The target is human lysosomal thioesterase PPT2: SYKPVIVVHGLFDSSYSFRHLLEYINETHPGTVVTVLDLFDGRESLRPLWEQVQGFREAVVPIMAKAPQGVHLICYSQGGLVCRALLSVMDDHNVDSFISLSSPQMGQYGDTDYLKWLFPTSMRSNLYRICYSPWGQEFSICNYWHDPHHDDLYLNASSFLALINGERDHPNATVWRKNFLRVGHLVLIGGPDDGVITPWQSSFFGFYDANETVLEMEEQLVYLRDSFGLKTLLARGAIVRCPMAGISHTAWHSNRTLYETCIEPWLS

The starting antibody Fv, numbered sequentially along each chain, is: VH: QVQLVQSGAEVKKPGSSVKVSCKASGGTFSNYAISWVRQAPGQGLEYLGYIIPEYGTANYNEKFKGRVTITADKSTSTAYMELSSLRSEDTAVYYCARGSKYFDWTPYYMDVWGQGTMVTVSS VL: DVVMTQSPLSLPVTLGQPASISCRSSQSLVHSDGNTYLYWFQQRPGQSPRRLIYKVSNRDSGVPDRFSGSGSGTDFTLKISRVEAEDVGVYYCMQGTRWPPTFGQGTKLEIK

Backbone model:
């Protein structure tokens, strides 16, 4: 039989968005228990990410307890950051595959319709004024905003991303790294036609330097210092990179070719 | 520098399949996108799809999904495009082109092109 | 799919005179990263396409400086300041911002 699958949605999202993914799993892995967590839906996805991590943690504990052989996580967009934090804070998780579906793992530096809706006069060049304030950090979008031109403000103000990346000192950093390293595989999925995640390479732990040149995962300080375990995971052969063009941000969980190529092989 | 050399011209009957090869030499292959584009006689250019040989990830223009398959062999630095259920409208020159490295992939550069392969579909 | 519309489709030009080719897209080509992925290709008679311009205005290595690209949003232009005999061929614009990449119909440049 197949390990249970837990699905964590993204910003302004709900469990209904994953109906096609559920169909694909049922076709290729019949009998798999799939749970799409129905928490922090719609506007509640704007709550601080640490609050969301706590709520999702409470929801996954009984599922993991019933599956001592392990579980898989499929985590979409903002949900991939929630899941990475879960793996860091849970010393008893039993996750085999952590499948990160077009998630802004190194942050976001792009104008989106959601940002325009929430902050109508903002542009990516000035959003740091809002996001790197205590008030701004109460919104999930700002918890992973990463302005490469204001790195000192990011490092001081980020209440979430700078901490889970080990970019700012934290007493739990060593324990978080140890917990994250318990994952069997880290599957990174994303592509250039996403249209929302900016740079799209954030889904692969790449990000802009100060000149907006994208540096890949192996060039990032957090990788080189192995701050939360990326270098160790890569050395173990536990990181799978699955880039695919031609998929927009809202289509990652409803594209059969993407599922068959990048997700299906990891649902043992 | 890098060159893309394609297989020779083919004449095919309707309903059959054709497989065109594209061999890279003088440069790196596996972590670059290899795209396929066609041009019917006297007509414009039409994008078919791509593959990234390093990861085996391929995707296709929806217009051709179900009929086109793009594959690669990293050991021989060769990409392949196979088009099935051929029709007379598929008569065209088929080109391969090298795109970006996967990590620089945004957008489709197509900076190096093969010489083209004429595929003629006639009864 | 993004529709790319070129004009004119046929462009007879006197040797040494300027030429201008227009390309319009059905949607904005501005990517979320702020770049515009608009390309120009040249196809000389009997040859494979050759890329001339990438990201609206950047000339490829080896492309003469008489070729220039401009535009923004949905409207783009390729200019040749002084047409030479070797410039005969078909010119295509292409967008790479939105899947799938799509080409304009082509503009055939001929010497009068």
């Amino acid at each position: 039989s197949y390990k249970p699958v837990i699905v964590v949605h993204g910003l302004f999202d709900s469990s209904y968005s994953f109906r096609h993914l559920l169909e694909y799993i049922n076709e290729t892995h019949p009998g798999t228990v799939v749970t799409v967590l129905d928490l922090f839906d719609g506007r509640e996805s704007l709550r601080p990410l640490w609050e969301q991590v706590q709520g999702f943690r409470e929801a996954v504990v009984p599922i993991m307890a019933k599956a001592p052989q392990g579980v898989h996580l499929i985590c979409y967009s903002q949900g991939g950051l929630v899941c990475r934090a879960l793996l860091s804070v849970m010393d008893d998780h039993n996750v085999d595959s952590f499948i990160s579906l077009s998630s802004p793992q190194m942050g976001q530096y792009g104008d989106t319709d959601y940002l325009k809706w929430l902050f109508p006069t903002s542009m990516r060049s000035n959003l740091y004024r809002i996001c790197y304030s205590p008030w701004g950090q109460e919104f999930s979008i700002c918890n992973y905003w990463h302005d490469p031109h204001h790195d000192d403000l990011y490092l001081n103000a980020s209440s979430f991303l700078a901490l889970i990346n080990g970019e700012r000192d934290h007493p739990n950093a060593t324990v978080w790294r140890k917990n994250f390293l318990r994952v069997g595989h880290l599957v990174l999925i994303g592509g250039p036609d996403d249209g929302v995640i900016t740079p799209w390479q954030s889904s692969f732990f790449g990000f802009y330097d100060a000149n907006e040149t994208v540096l890949e995962m192996e060039e990032q300080l957090v990788y080189l210092r192995d701050s939360f375990g990326l270098k160790t995971l890569l050395a173990r052969g536990a990181i799978v990179r699955c880039p695919m063009a031609g998929i927009s941000h809202t289509a990652w969980h409803s594209n059969r070719t993407l599922y068959e190529t990048c997700i299906e092989p990891w649902l043992s | 520098q890098v060159q893309l050399v394609q297989s020779g011209a083919e004449v095919k009957k309707p309903g059959s399949s054709v497989k065109v090869s594209c061999k890279a030499s003088g440069g790196t292959f596996s972590n670059y996108a290899i795209s396929w584009v066609r041009q019917a006689p006297g007509q414009g250019l039409e994008y078919l799809g791509y593959i990234i040989p390093e990861y085996g990830t391929a995707n296709y223009n929806e217009k051709f999904k179900g009929r086109v398959t793009i594959t690669a062999d990293k050991s021989t630095s060769t990409a392949y495009m196979e088009l099935s259920s051929l029709r007379s409208e598929d008569t065209a020159v088929y080109y391969c082109a090298r795109g970006s490295k996967y990590f620089d992939w945004t957008p489709y550069y197509m900076d190096v092109w093969g010489q083209g392969t004429m595929v003629t579909v006639s009864s | 799919d993004v529709v790319m519309t070129q004009s004119p489709l046929s462009l007879p030009v006197t040797l040494g005179q300027p030429a201008s080719i227009s390309c319009r897209s059905s949607q904005s080509l501005v990517h979320s990263d702020g770049n515009t992925y608009l390309y120009w290709f040249q196809q000389r008679p009997g040859q494979s396409p050759r890329r001339l311009i990438y990201k609206v205005s950047n000339r490829d290595s080896g492309v003469p400086d008489r070729f220039s690209g401009s535009g923004s949003g949905t409207d783009f232009t390729l200019k040749i300041s002084r047409v030479e005999a070797e410039d005969v061929g078909v010119y295509y614009c292409m967008q790479g911002t939105r899947w799938p990449p799509t080409f304009g119909q082509g503009t055939k440049l001929e010497i009068k």

All structures and binding effects here are computed, not measured.

In trial 1, changing heavy-chain Glu54 to Ile and Ala58 to Pro, with light-chain Arg98 to Tyr, likely disfavors complex formation severely. In the starting baseline, Glu54 has no stable contact, Ala58 grazes target Met244 and Thr257, and Arg98 grazes target Asp193. The variant cannot be placed reliably on PPT2, and such marginal contacts do not explain why.

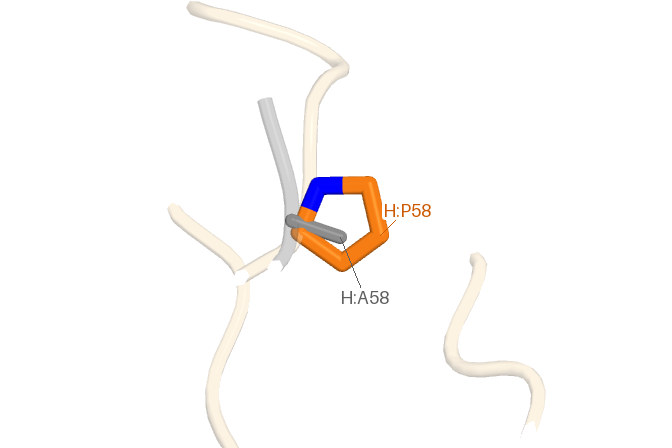
Heavy-chain Ala58 to Pro is shown with the old binder overlaid on the new pose, old side chain gray and new orange, with no target residue (blue in other close-ups) near enough to draw. The close-ups each come from a single predicted structure, whose polar contacts are dashed; some don't hold up in repeat predictions, and the text doesn't count them.

In trial 2, swap heavy-chain Glu54 to Ile and Asn59 to Asp, plus light-chain Arg98 to Tyr, and the antibody ends up a far weaker predicted binder. Asn59 hydrogen-bonds to the backbone of target Ala245, and Asp lacks its amide donor. That may matter, but the variant has no dependable binding mode to inspect and shares two changes with trial 1.

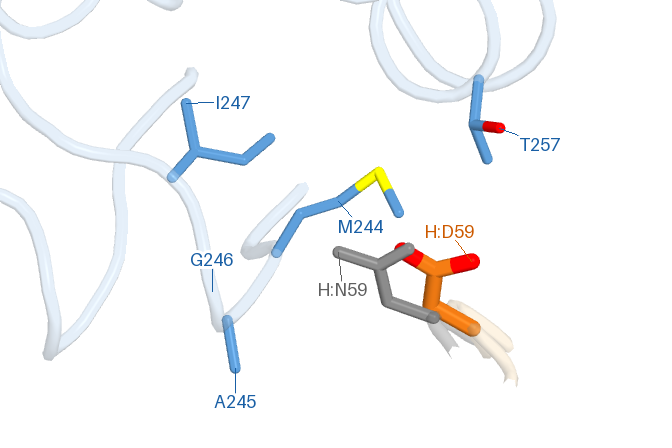
Heavy-chain Asn59 to Asp is shown with target Met244, Ala245 and Gly246.

In trial 3, heavy-chain Ala33 to Tyr and Tyr102 to Trp, placed in the baseline, shift predicted binding favorably. Tyr33 reaches target Ala245, whereas Ala33 has no lasting contact. In CDR-H3, Tyr102 rests only on target Pro243, while Trp also covers Trp200, Phe204 and Arg241. Heavy-chain Ile52 settles against that proline too. The larger rings plausibly bury more nonpolar surface, though their contributions cannot be separated. Both changes enter the baseline.

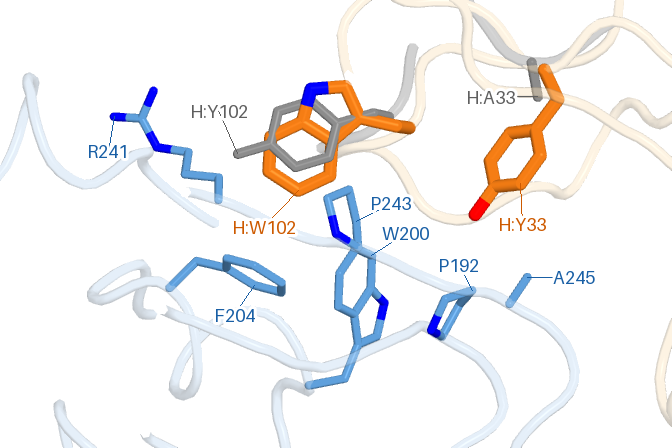
Heavy-chain Tyr102 to Trp and Ala33 to Tyr are shown with target Trp200, Phe204, Arg241, Pro243 and Ala245.

In trial 4, owing to heavy-chain Tyr33 to Thr and Trp105 to Ser, with light-chain Arg98 to Tyr, the modelled complex probably weakens. Thr33 gives up target Ala245, and Ser105 only brushes target Trp200 and Gln201, where Trp105 lies against Trp200. Neither residue at light-chain 98 holds a contact. Losing two aromatic contacts at once may be the cost, and the baseline stands.

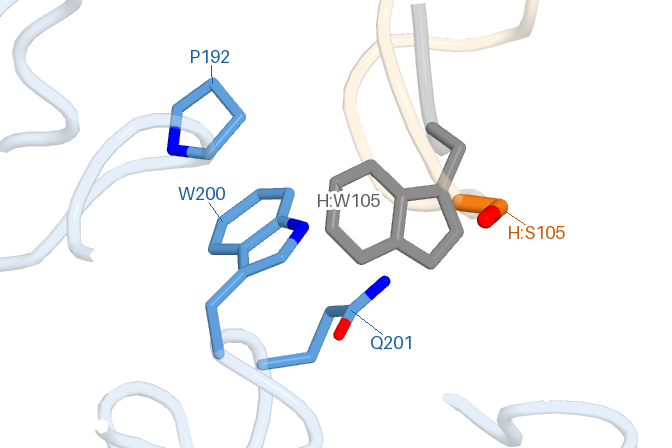
Heavy-chain Trp105 to Ser is shown with target Pro192, Trp200 and Gln201.

In trial 5, heavy-chain Ala58 to Met with light-chain Trp99 to Leu seems to diminish predicted affinity. Met58 skims target Met244 and Thr257 just as Ala does. Leu99, in CDR-L3, keeps target Gly246 and adds Ala245. Elsewhere, hydrogen bonds to target Arg241 and Asp193 appear, while light-chain Ser32 leaves target Gly195. These mixed shifts offer no clear explanation, and neither change is kept.

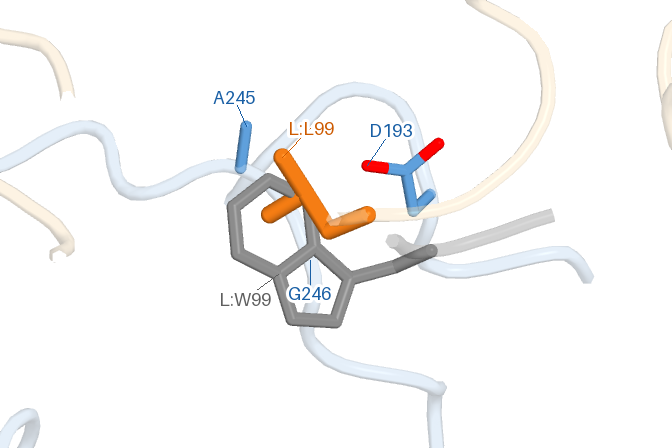
Light-chain Trp99 to Leu is shown with target Asp193, Ala245 and Gly246.

In trial 6, combining heavy-chain Tyr50 to Arg and Trp105 to Ser with light-chain His31 to Arg and Arg98 to Tyr likely favors complex formation. Arg50 stays against target Ala245 but trades a hydrogen bond to its backbone for a salt bridge with target Asp193. Arg31 pairs with the same aspartate and hydrogen-bonds to the backbone of target Pro192, which His31 hardly reaches.

Ser105 gives up the packing against target Trp200, Tyr98 stays unengaged, and heavy-chain Tyr33 slips off target Ala245. Light-chain Ser32 exchanges target Gly195 for new contacts with Gly110, Asp111 and Thr198. The added charge pairing may outweigh the lost packing. All four changes carry forward.

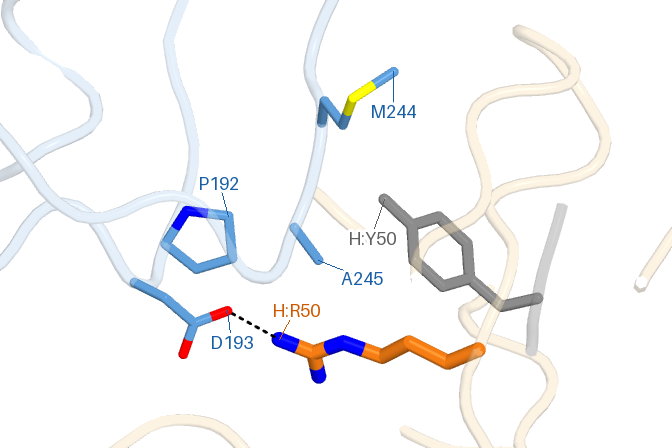
Heavy-chain Tyr50 to Arg is shown with target Pro192, Asp193, Met244 and Ala245.

In trial 7, swap heavy-chain Asn61 to Ala, plus light-chain Ser32 to Tyr and Asp33 to Thr, and the predicted result is a much weaker binder. Framework Asn61 has no lasting contact. In CDR-L1, Ser32 engages target Gly110, Asp111 and Thr198, and the Asp33 backbone hydrogen-bonds to target Arg124. Disturbing this loop could be responsible, but no trustworthy complex emerges to confirm it.

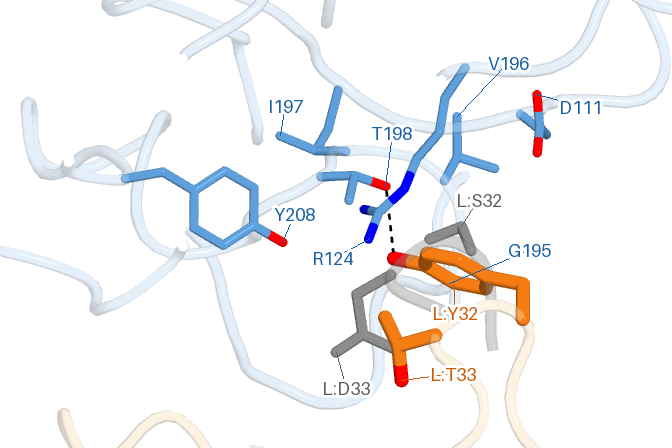
Light-chain Ser32 to Tyr and Asp33 to Thr are shown with target Asp111, Arg124, Gly195 and Thr198.

In trial 8, heavy-chain Gly27 to Tyr, placed alone in the baseline, shifts computed binding very unfavorably. This CDR-H1 glycine has no stable target contact, and the variant finds no convincing placement. Glycine allows backbone angles that other residues resist, so the loop's shape may depend on it.

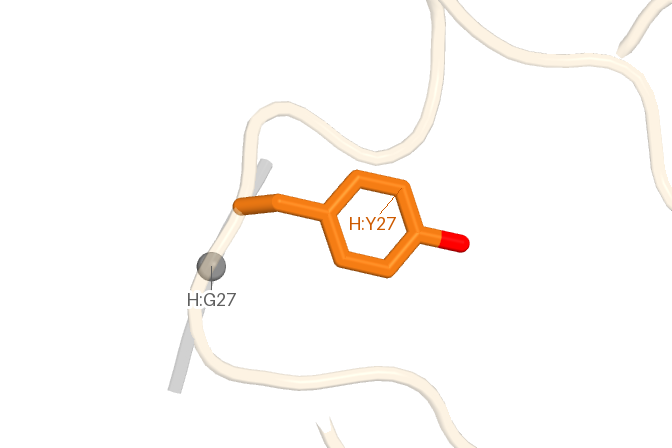
Heavy-chain Gly27 to Tyr is shown with the old binder overlaid on the new pose and no target residue near enough to draw.

In trial 9, owing to heavy-chain Asn31 to Thr and Arg50 to Ile, with light-chain Ser32 to Tyr and Lys55 to Gln, the modelled complex strengthens. Ile50 keeps target Ala245 but drops the salt bridge to Asp193. Tyr32 replaces the serine's contacts by lying against target Gly195 and Val196 and hydrogen-bonding to the backbone of Gly195 and Ile197. Heavy-chain 31 and light-chain 55 remain unengaged.

Heavy-chain Ser105 gains a hydrogen bond to target Trp200 and heavy-chain Pro107 meets target Pro192, while light-chain Asp33 and Trp99 release target Arg124 and Asp193, respectively. A ring tipped with a hydroxyl plausibly suits the target's exposed loop backbone, but Tyr32 also appears in trial 7, so any benefit seems to depend on context. All four changes join the baseline.

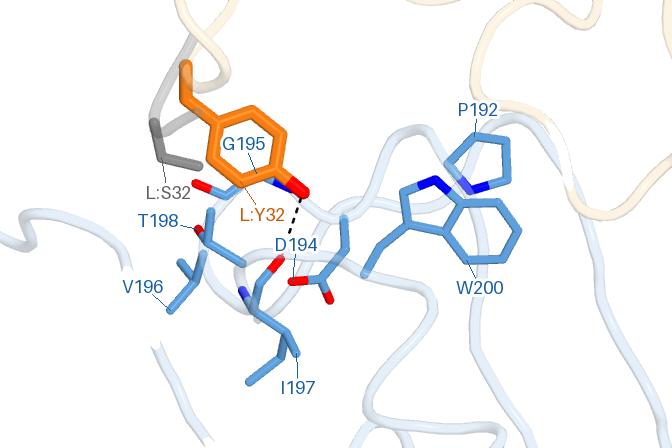
Light-chain Ser32 to Tyr is shown with target Gly195, Val196, Ile197 and Thr198.

In trial 10, heavy-chain Ile50 to Phe, with light-chain Asp33 to Thr and Gln55 to Lys, seems to diminish predicted affinity sharply. Of the three original residues, only Ile50 holds a contact, with target Ala245, and the variant cannot be positioned reliably. Phe may fit poorly in this baseline, although Tyr and Arg are accommodated earlier, so size alone is no explanation.

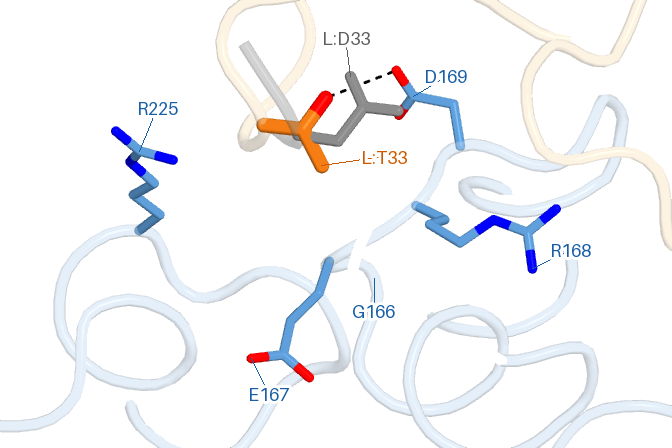
Light-chain Asp33 to Thr is shown with the old binder overlaid on the new pose, near target Glu167, Arg168, Asp169 and Arg225.

In trial 11, heavy-chain Asn61 to Ala, with light-chain Asp33 to Thr and Gln55 to Lys, likely leaves complex formation about unaffected. Thr33 just reaches target Thr198 and Tyr208, and the other two positions stay unengaged. Light-chain Tyr32 loses its hydrogen bond to target Gly195 but gains packing against Thr198. The baseline is retained, and this tolerance points to Phe50 as the likely problem in trial 10.

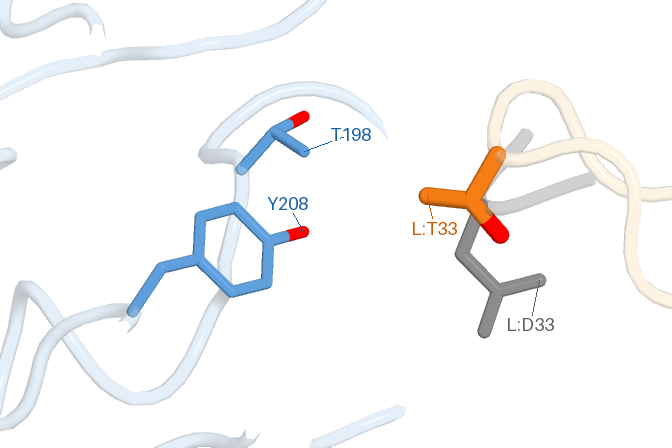
Light-chain Asp33 to Thr is shown with target Thr198 and Tyr208.

In trial 12, swap heavy-chain Thr106 to Glu, plus light-chain Asp33 to Thr and Gln55 to Lys, and the antibody is expected to bind much like the baseline. Although it lies in CDR-H3, position 106 holds no target contact as either residue, which may be why it accepts a charge. Thr33 again only grazes target Thr198. Nothing carries forward.

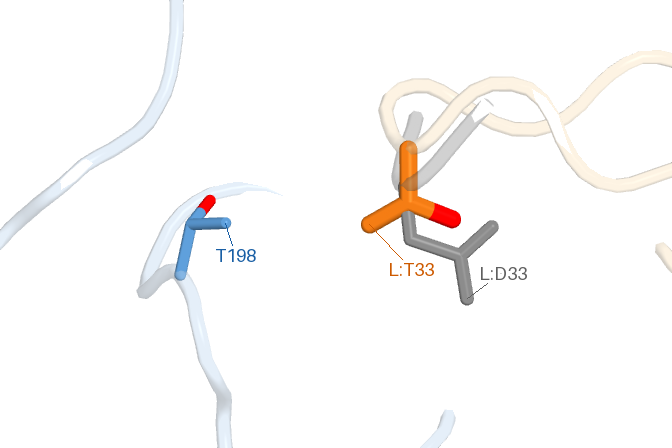
Light-chain Asp33 to Thr is shown with target Thr198.

In trial 13, heavy-chain Ala58 to Pro, placed in the baseline with light-chain Asp33 to Thr and Gln55 to Lys, shifts predicted binding unfavorably. Pro58 sits against target Thr257 more fully than Ala does. However, heavy-chain Ser105 loses its hydrogen bond to target Gln201, and light-chain Tyr32 loosens from target Gly195 and Val196. Since trials 11 and 12 tolerate the light-chain pair, proline is the likelier cause, perhaps by constraining the CDR-H2 backbone.

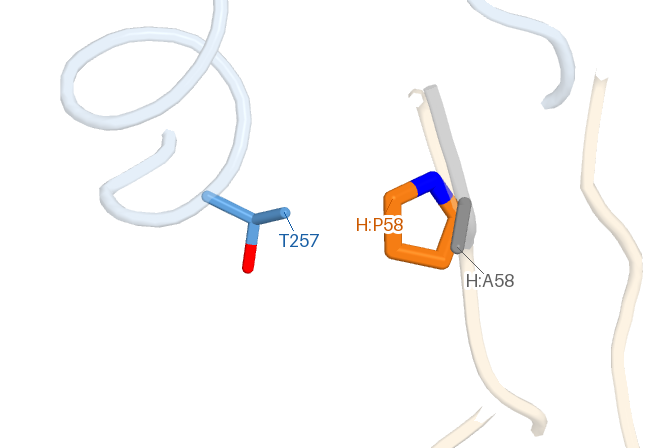
Heavy-chain Ala58 to Pro is shown with target Thr257.

In trial 14, owing to heavy-chain Tyr108 to Lys, the computed complex weakens. Tyr108 both leans on and hydrogen-bonds to target Asp193, whereas Lys forms a salt bridge there and touches target Ala245. Neighboring contacts shift: heavy-chain Tyr33 and Thr106 replace Pro107 on target Pro192, and heavy-chain Ser105 loses its hydrogen bonds to target Trp200 and Gln201. The new charge pair apparently does not repay this rearrangement.

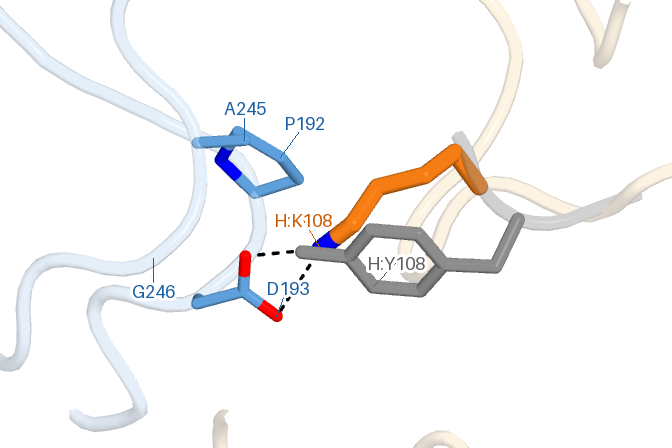
Heavy-chain Tyr108 to Lys is shown with target Pro192, Asp193, Ala245 and Gly246.

The best design overall comes from trial 9 and is predicted to bind far better than the start: VH: QVQLVQSGAEVKKPGSSVKVSCKASGGTFSTYYISWVRQAPGQGLEYLGIIIPEYGTANYNEKFKGRVTITADKSTSTAYMELSSLRSEDTAVYYCARGSKWFDSTPYYMDVWGQGTMVTVSS VL: DVVMTQSPLSLPVTLGQPASISCRSSQSLVRYDGNTYLYWFQQRPGQSPRRLIYQVSNRDSGVPDRFSGSGSGTDFTLKISRVEAEDVGVYYCMQGTYWPPTFGQGTKLEIK

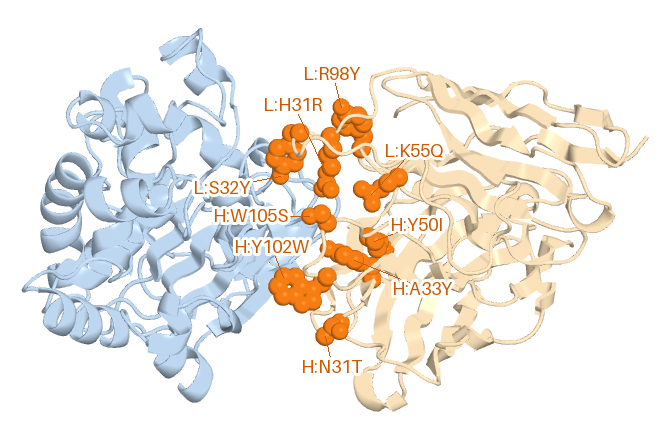
The final complex is shown with PPT2 pale blue, the antibody pale orange and side chains that differ from the start as orange spheres.

Against PPT2, the predictions favor aromatic side chains in CDR-H3: heavy-chain Trp102 across target Trp200, Phe204, Arg241 and Pro243, and heavy-chain Phe103 against target Gln201 and Val214 through Glu216. Heavy-chain 105 can be small and polar. The target stretch from Pro243 to Gly246 takes packing from heavy-chain Tyr33, Ile50, Ile52 and Tyr55 and light-chain Trp99, and backbone hydrogen bonds from heavy-chain Thr57 and Asn59. The target loop from Pro192 to Ile197 suits a positive charge at light-chain 31 and tyrosines at heavy-chain 108 and, in this context, light-chain 32.

The predictions disfavor heavy-chain Tyr27 and Lys108, each tested alone. Evidence from combined changes also argues against heavy-chain Phe50 and Pro58, and more tentatively against heavy-chain Ile54 and light-chain Leu99.